Mutating an antibody Fv against a Caulobacter DUF6894 domain-containing protein

The surface that this antibody covers on its target, a DUF6894 domain-containing protein from Caulobacter, spans strands and a helical face, where acidic side chains lie among hydrophobic ones. Nothing here is measured in a laboratory: structures and outcomes alike are computed.

Target sequence: MTTFHFDIDSDGAATTEQVDAADAPAAIRQALLLVSEILRDHALCDHTAISLRISVRSQDEQVVWQGSARGLQPVVEDNDVKDPGETRADRPGSNPL

Starting design: VH: QVQLQESGPGLVKPSETLSLTCTVSGFSISVFSLHWVRQAPGKGLEWLGVILSGGSTNYNTPFTSRLTISVDTSKNQFSLKLSSVTAADTAVYYCARGFIRTLDHWGQGTLVTVSS VL: EIVLTQSPDFQSVTPKEKVTITCRASQSVDSYLHWYQQKPDQSPKLLIKHASQSLSGIPSRFSGSGSGTDFTLTINSLEAEDAATYYCQQSDSYPYTFGQGTKLEIK

This is the structural model for those sequences.
């Protein structure tokens, strides 16, 4: 068993965790399970936006794996988005007049 | 170091609400699932429920109408409220951290006695 | 809900002997079965995760095996400090559930 470090940044909340695994492939499989768990949590809370980064480092501080997941809600075009002072006259493809 | 510690009143009267707080340190509470488990004197472990990192909860079936788990990320705390308690709710209550589908760190536990 | 049934409920054991504790799940939990040790007046401690994965700080005499519905915790050479209650726990699905526990005592 060897100690790995997981550097986790989920929606701006950052932490580092020690994870024991037999080797780097085993640590990477655990990182994949962690990503799956965090994504499930977002889905269960109706949070459609996500910013997730995970790095797996070996004992000698070498990064052996990195993963990320990013999801953004598109800009919504409705009355609130179309404030009277917010013009789209300088954007291609729109006819704001 | 990852640490969890339960706190709250050790004595609760029947029909009242049992309220406990778990204070955590050494990790960001918003990244992990956070669990409550209890153990009646001389009995086994009973999973009560979880609050997920996104705020969603899942409660064990017998507790769905009485249990509330909540989180205060600004205080690194999560809490348990169990309403309408009886003597059957007398137990040691543990908070625990969920990480990669395990309960990898546990608080020391706090005994709550339900008695007149 | 997934019921976990441990065997035996209780065992008195001589030091240095091999101890085997089994856990049977009422339906497949894949490899999401974990083992905890609880000594008197202490909180549970994670021993084995994901059926068979070792943990740093846990003596190598503890090992786990199995998948699906049948799981085993093995203590290959029992030590006096291993007197405790052992629980299996599944995290395949909510609600999480524990086995009823196996109490080990030293003869």
């Amino acid at each position: 068993m060897t100690t790995f470090h997981f550097d986790i940044d989920s929606d701006g909340a950052a932490t580092t965790e020690q994870v024991d695994a037999a080797d780097a492939p085993a640590a990477i499989r655990q990182a994949l399970l962690l990503v799956s768990e965090i994504l499930r949590d977002h889905a269960l809370c109706d949070h459609t936006a996500i910013s997730l980064r995970i790095s797996v480092r070996s004992q000698d501080e070498q990064v052996v794996w990195q993963g990320s997941a990013r999801g953004l809600q598109p800009v919504v075009e409705d009355n609130d988005v179309k404030d009277p002072g917010e013009t789209r006259a300088d954007r291609p493809g729109s006819n704001p007049l | 170091q990852v640490q969890l510690q339960e706190s709250g009143p050790g004595l609760v009267k029947p029909s009242e609400t049992l309220s406990l707080t778990c204070t955590v340190s050494g990790f960001s509470i918003s990244v992990f699932s956070l669990h409550w488990v209890r153990q009646a004197p001389g009995k086994g472990l009973e999973w009560l429920g979880v609050i997920l990192s996104g705020g969603s909860t899942n409660y064990n079936t017998p507790f769905t109408s009485r249990l509330t788990i909540s989180v205060d990320t600004s205080k690194n705390q999560f809490s348990l409220k169990l309403s309408s308690v009886t003597a059957a709710d007398t137990a040691v209550y543990y908070c625990a951290r969920g990480f990669i589908r395990t309960l990898d760190h546990w608080g020391q536990g706090t005994l709550v006695t339900v008695s007149s | 809900e997934i019921v976990l049934t441990q065997s035996p409920d209780f065992q008195s054991v001589t030091p240095k002997e091999k101890v085997t504790i089994t856990c049977r799940a009422s339906q497949s939990v894949d490899s999401y079965l974990h083992w905890y040790q609880q000594k008197p007046d202490q909180s549970p401690k994670l021993l084995i995760k994901h059926a068979s994965q070792s943990l740093s700080g846990i003596p190598s005499r503890f090992s786990g095996s199995g998948s699906g519905t049948d799981f085993t915790l093995t203590i290959n050479s029992l030590e006096a400090e291993d007197a405790a209650t052992y629980y299996c726990q599944q995290s395949d699905s909510y609600p999480y559930t524990f086995g009823q526990g196996t109490k080990l005592e030293i003869k």

The prefixes H: and L: mark the binder's heavy and light chains, and unprefixed residues belong to the target. Numbering is sequential along each chain. Each mutant is built on and compared with the current lead, initially the starting design.

1. After H:I100N in CDR-H3, is the binder predicted to bind more or less avidly? Result: Far less avidly, it seems, so the lead stands. H:Ile100 rests against Gln30, Leu33 and Leu34 on the helix, whereas the mutant cannot be placed reliably on the target. A polar amide is probably a poor substitute for a hydrocarbon side chain beside those leucines.

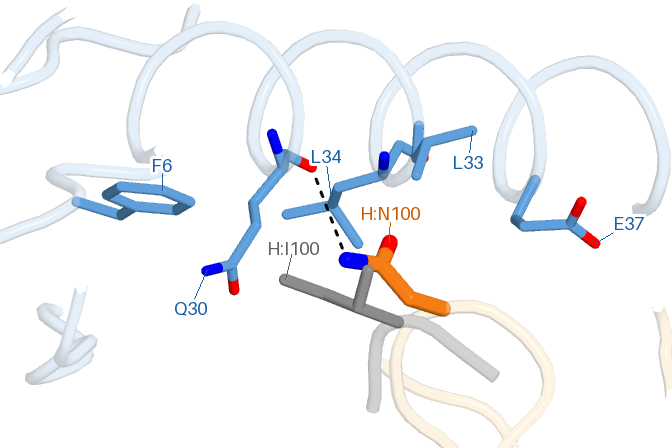
H:I100N, with the old side chain gray, the new one orange, and target residues including Gln30, Leu33 and Leu34 blue. Dashes in these pictures mark polar contacts in a single prediction; the text follows the consensus of the predictions, so the two can differ.

2. True or false: H:S30R with H:N58D would boost predicted affinity. Result: True, it goes up, and both mutations enter the lead. In CDR-H1, H:Ser30 only grazes Ala13, while the longer H:Arg30 lies against it. Position H:58 in CDR-H2 makes no steady contact before or after. Arginine may suit this acidic target, but neither mutation can be credited alone.

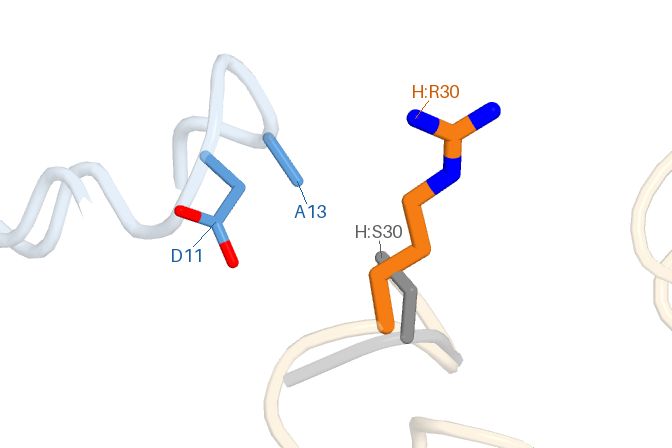
H:S30R with target residues Asp11 and Ala13.

3. Assume H:G55V and H:I100V are introduced. Is binding predicted to drop? Result: Yes, steeply, and neither is kept. In CDR-H2, H:Val55 presses on Cys45, which glycine only brushes. H:Val100 retains Leu33 and Leu34 but loses Gln30 and a backbone hydrogen bond to Glu37. The binder shifts, separating H:Phe99 from Ile8 and breaking a hydrogen bond from L:Ser56 to Asp20. Either change in size could be responsible.

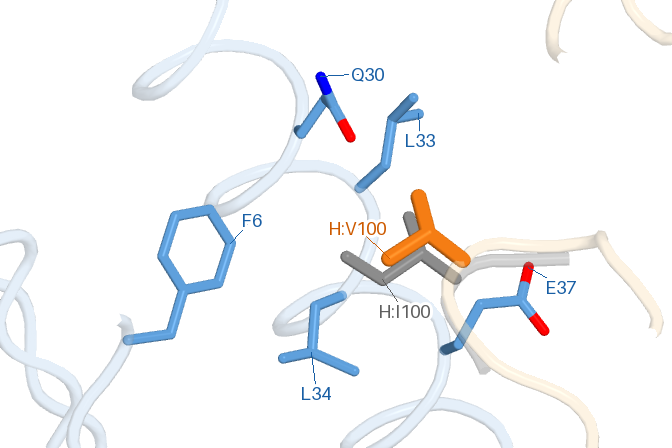
H:I100V with target residues Gln30, Leu33, Leu34 and Glu37.

4. How does predicted binding shift, if at all, with H:V31Y and H:R97L? Result: It shifts sharply downward, and the lead stands. In the lead, H:Val31 of CDR-H1 nestles against Ile8, Ala13 and Thr15, and H:Arg97 of CDR-H3 forms a salt bridge with Glu17. The mutant has no dependable placement. Crowding by tyrosine and loss of the charge pair are both plausible causes.

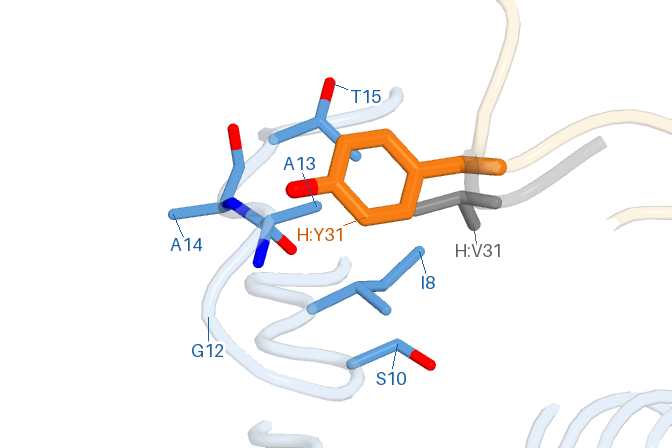
H:V31Y, overlaid on the lead's pose, with target residues Ile8, Ala13 and Thr15.

5. After L:Y94K in CDR-L3, is modelled binding more or less avid? Result: Apparently neither, and the lead keeps tyrosine. L:Tyr94 scarcely reaches Arg40, and lysine puts a like charge near it. Any repulsion seems minor, perhaps because flexible side chains at the rim can avoid each other.

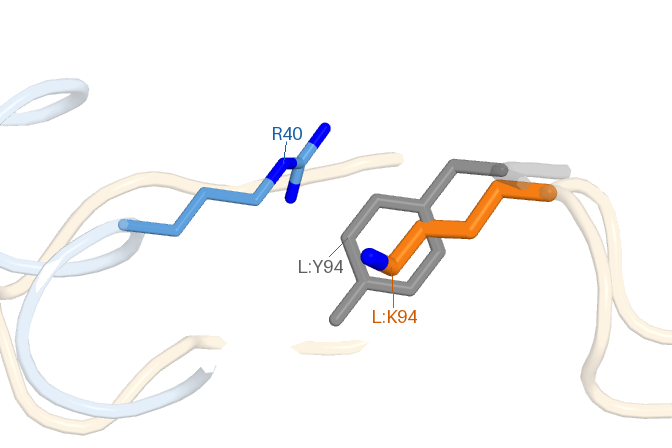
L:Y94K with target residue Arg40.

6. True or false: H:G54D with L:Y94N would raise predicted affinity. Result: False; it falls a long way, and both are discarded. H:Gly54 in CDR-H2 lightly touches Cys45 and His47, as L:Tyr94 does Arg40, but the mutant yields no trustworthy complex. A new carboxylate near the acidic helix may be unwelcome, although this pair cannot separate the two effects.

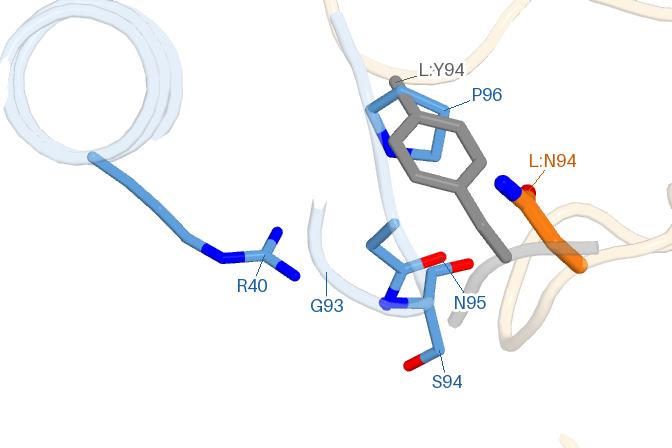
L:Y94N with target residues Arg40, Ser94 and Asn95.

7. Assume H:I100T is introduced. Is binding predicted to drop? Result: Yes, it is, so isoleucine stays. Threonine keeps the contacts with Leu33 and Leu34 and the backbone hydrogen bond to Glu37, but loses Gln30. H:Phe99 also parts from Ile8 and Glu17, and L:Ser56 trades a backbone hydrogen bond to Asp20 for packing. Together with the earlier substitutions, this suggests that the site favors isoleucine's nonpolar bulk.

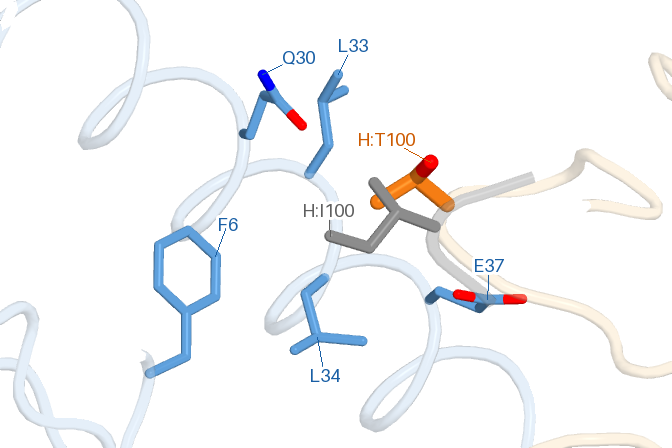
H:I100T with target residues Gln30, Leu33, Leu34 and Glu37.

8. Can you tell how computed binding shifts with L:Q53A in CDR-L2? Result: It doesn't shift appreciably, and the lead is unchanged. Alanine gives up glutamine's hydrogen bond to Gln30 and makes no steady contact, while L:His50 settles against Gln30. Either the bond contributes little or the new contact offsets its loss.

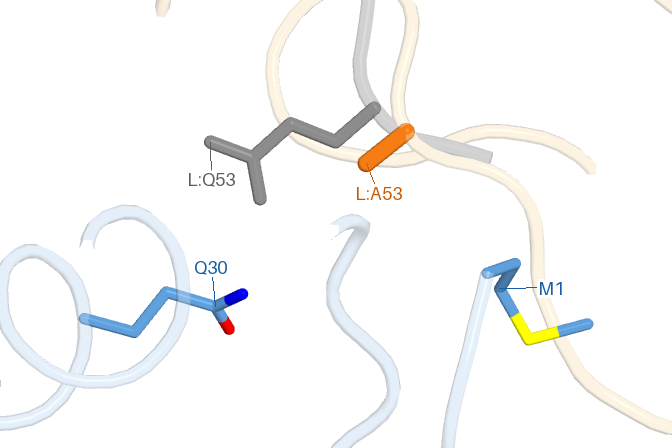
L:Q53A with target residues Met1 and Gln30.

9. After L:L55K in CDR-L2, is the binder expected to bind more or less avidly? Result: Less avidly, it seems, so leucine stays. Both side chains only skim Asp20, and lysine forms no salt bridge with it. Neighboring L:Ser56 loses a hydrogen bond to Asp20, which may reflect a disturbed loop.

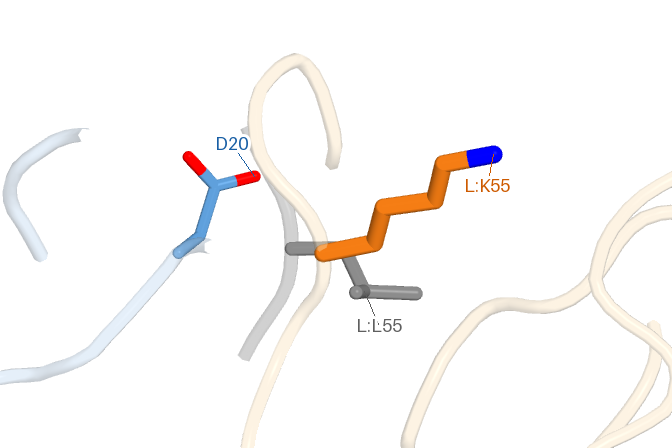
L:L55K with target residue Asp20.

10. True or false: H:G54M would boost predicted affinity. Result: True, it rises, and this mutant becomes the current lead. Where glycine hardly meets Cys45 and His47, methionine lies against both, as well as Asp41 and His42, and makes a backbone hydrogen bond to Asp41. L:Gln53 also gains contact with Ala21. The flexible, uncharged side chain appears to fill space that glycine leaves empty.

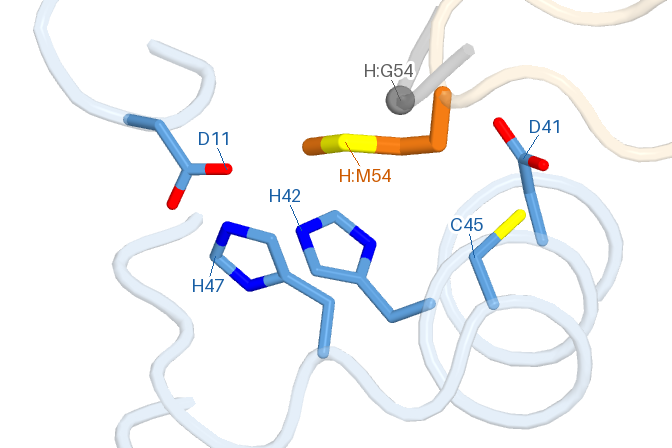
H:G54M with target residues Asp41, His42, Cys45 and His47.

11. Assume H:S56N is introduced in CDR-H2. Is binding predicted to drop? Result: No, it is predicted to stay about level, and serine is retained. Asparagine keeps the Leu44 contact but exchanges serine's hydrogen bonding to Asp41 for a bond to the Leu44 backbone. H:Arg30 gains a bond to the Asp11 backbone, while L:Gln53 leaves Ala21. The gains and losses may roughly cancel.

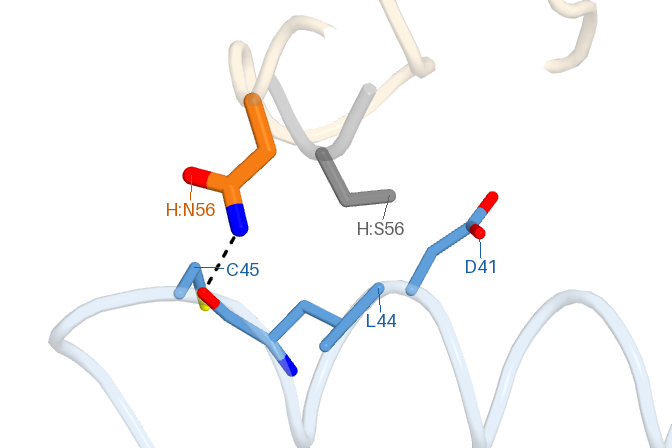
H:S56N with target residues Asp41, Leu44 and Cys45.

12. How, if at all, does modelled binding shift with H:M54D? Result: It shifts far downward, so methionine stays. Methionine's fit against Asp41, His42, Cys45 and His47 gives way to a complex that cannot be modelled with confidence. Repulsion from Asp41 is a likely cause, alongside lost packing. Aspartate here may therefore also explain mutant 6.

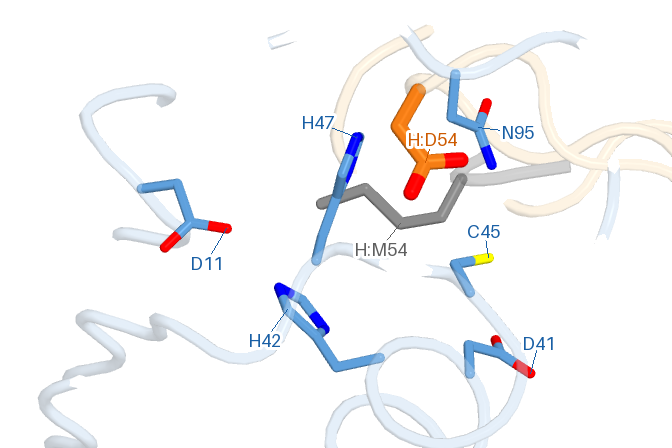
H:M54D with target residues Asp41, His42, Cys45 and His47.

13. After H:L52F in CDR-H2, is the binder predicted to bind more or less avidly? Result: More avidly, it seems, and the mutation joins the lead. Phenylalanine meets the same residues as leucine, Glu37 and Asp41, while H:Ser28 gains contact with Thr15. The broader ring may cover the helix better, though the unchanged partners leave the reason uncertain.

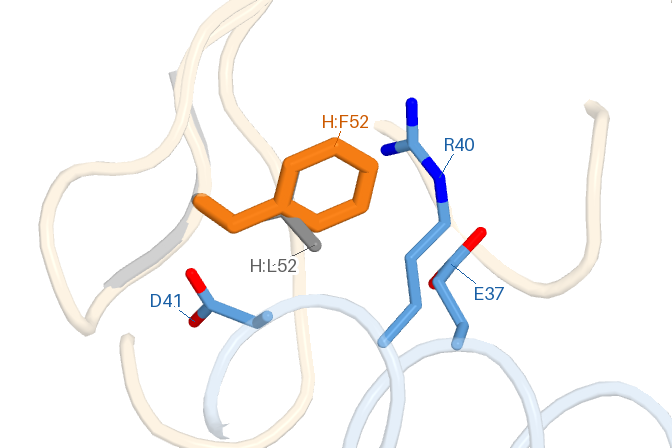
H:L52F with target residues Glu37, Arg40 and Asp41.

14. True or false: H:F32Y with L:Y94H would increase computed affinity. Result: False; it goes down, and neither is kept. H:Tyr32 in CDR-H1 preserves the ring's contact with Glu17 and adds a hydrogen bond, and H:Arg97 regains its salt bridge there. However, L:His94 loses the faint Arg40 contact, H:Ser28 leaves Thr15, and H:Arg30 and L:Lys49 lose hydrogen bonds to the backbones of Ser10 and Asp20, respectively. These losses may outweigh the gains, but neither mutation can be singled out.

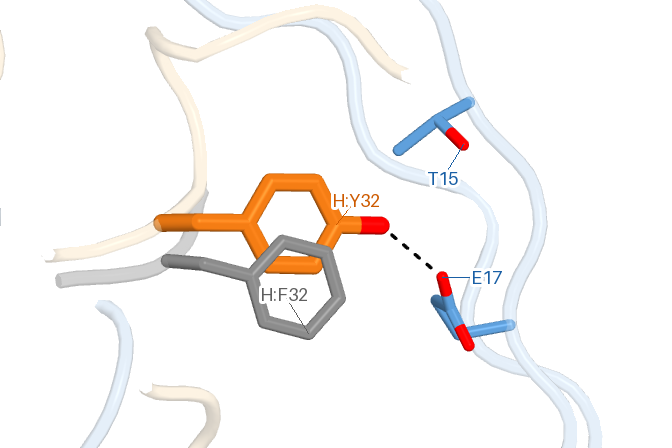
H:F32Y with target residues Thr15 and Glu17.

15. Assume H:G55Y and L:H50N are introduced. Is binding predicted to drop? Result: Yes, by a wide margin, and the lead stands. Like glycine, H:Tyr55 merely grazes Asp41 and Cys45, while L:Asn50 in CDR-L2 retains little of histidine's contact with Gln30. H:Ile100 gains Phe6, but H:Met54 loses Cys45, H:Ser28 loses Thr15, and H:Arg30 loses its bond to Ser10. As in mutant 3, replacing glycine may strain CDR-H2, though a second mutation clouds both cases.

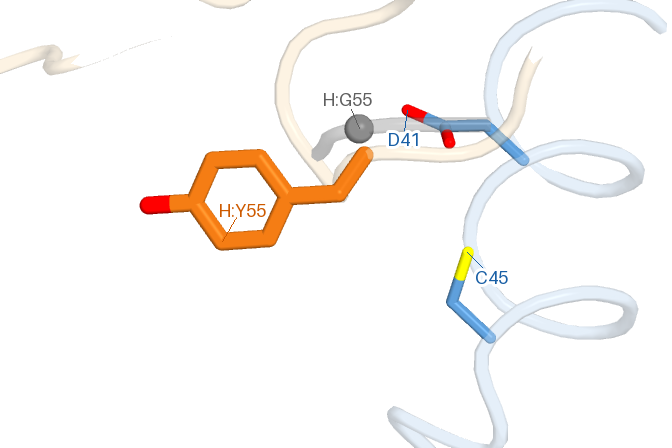
H:G55Y with target residues Asp41 and Cys45.

The best design overall is mutant 13, which carries H:S30R, H:L52F, H:G54M and H:N58D. Its predicted binding is far better than the starting design's, and its interface is modelled with confidence.

Final design: VH: QVQLQESGPGLVKPSETLSLTCTVSGFSIRVFSLHWVRQAPGKGLEWLGVIFSMGSTDYNTPFTSRLTISVDTSKNQFSLKLSSVTAADTAVYYCARGFIRTLDHWGQGTLVTVSS VL: EIVLTQSPDFQSVTPKEKVTITCRASQSVDSYLHWYQQKPDQSPKLLIKHASQSLSGIPSRFSGSGSGTDFTLTINSLEAEDAATYYCQQSDSYPYTFGQGTKLEIK

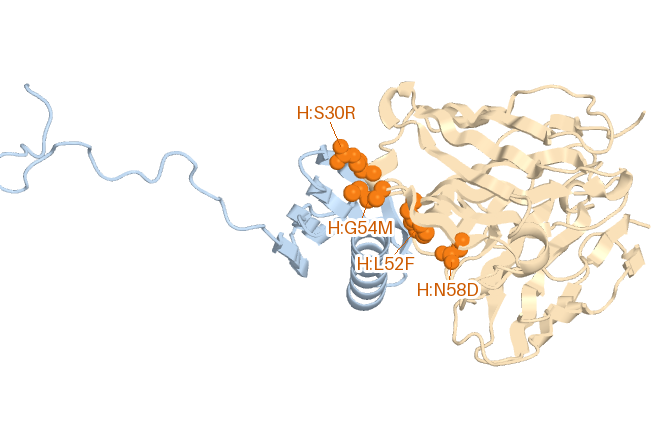
The whole final complex, with the target pale blue, the binder pale orange, and side chains that differ from the start as orange spheres.

What does this target want from a binder? The predictions favor hydrophobic bulk along its helix: isoleucine at H:100 against Leu33 and Leu34, phenylalanine at H:52 over Glu37 and Asp41, and methionine at H:54 reaching His42, Cys45 and His47. H:Val31, H:Phe32 and H:Phe99 extend the nonpolar cover onto the strands.

Polar contacts surround this core in the final model. H:Ser53 and H:Ser56 hydrogen-bond to Asp41, and L:Lys49 and L:Ser56 to Asp20. H:Arg30 and H:Asp58, favored as a pair, end up bonding to the Ser10 backbone and forming a salt bridge with Arg40, respectively. Positions L:53, L:94 and H:56 each tolerate the substitution tested there alone.

The predictions disfavor aspartate at H:54, smaller or polar residues at H:100, and lysine at L:55. Less certainly, because the evidence comes from paired mutations, they also argue against replacing H:Gly55, H:Arg97 or L:His50, and against tyrosine at H:31 or H:32.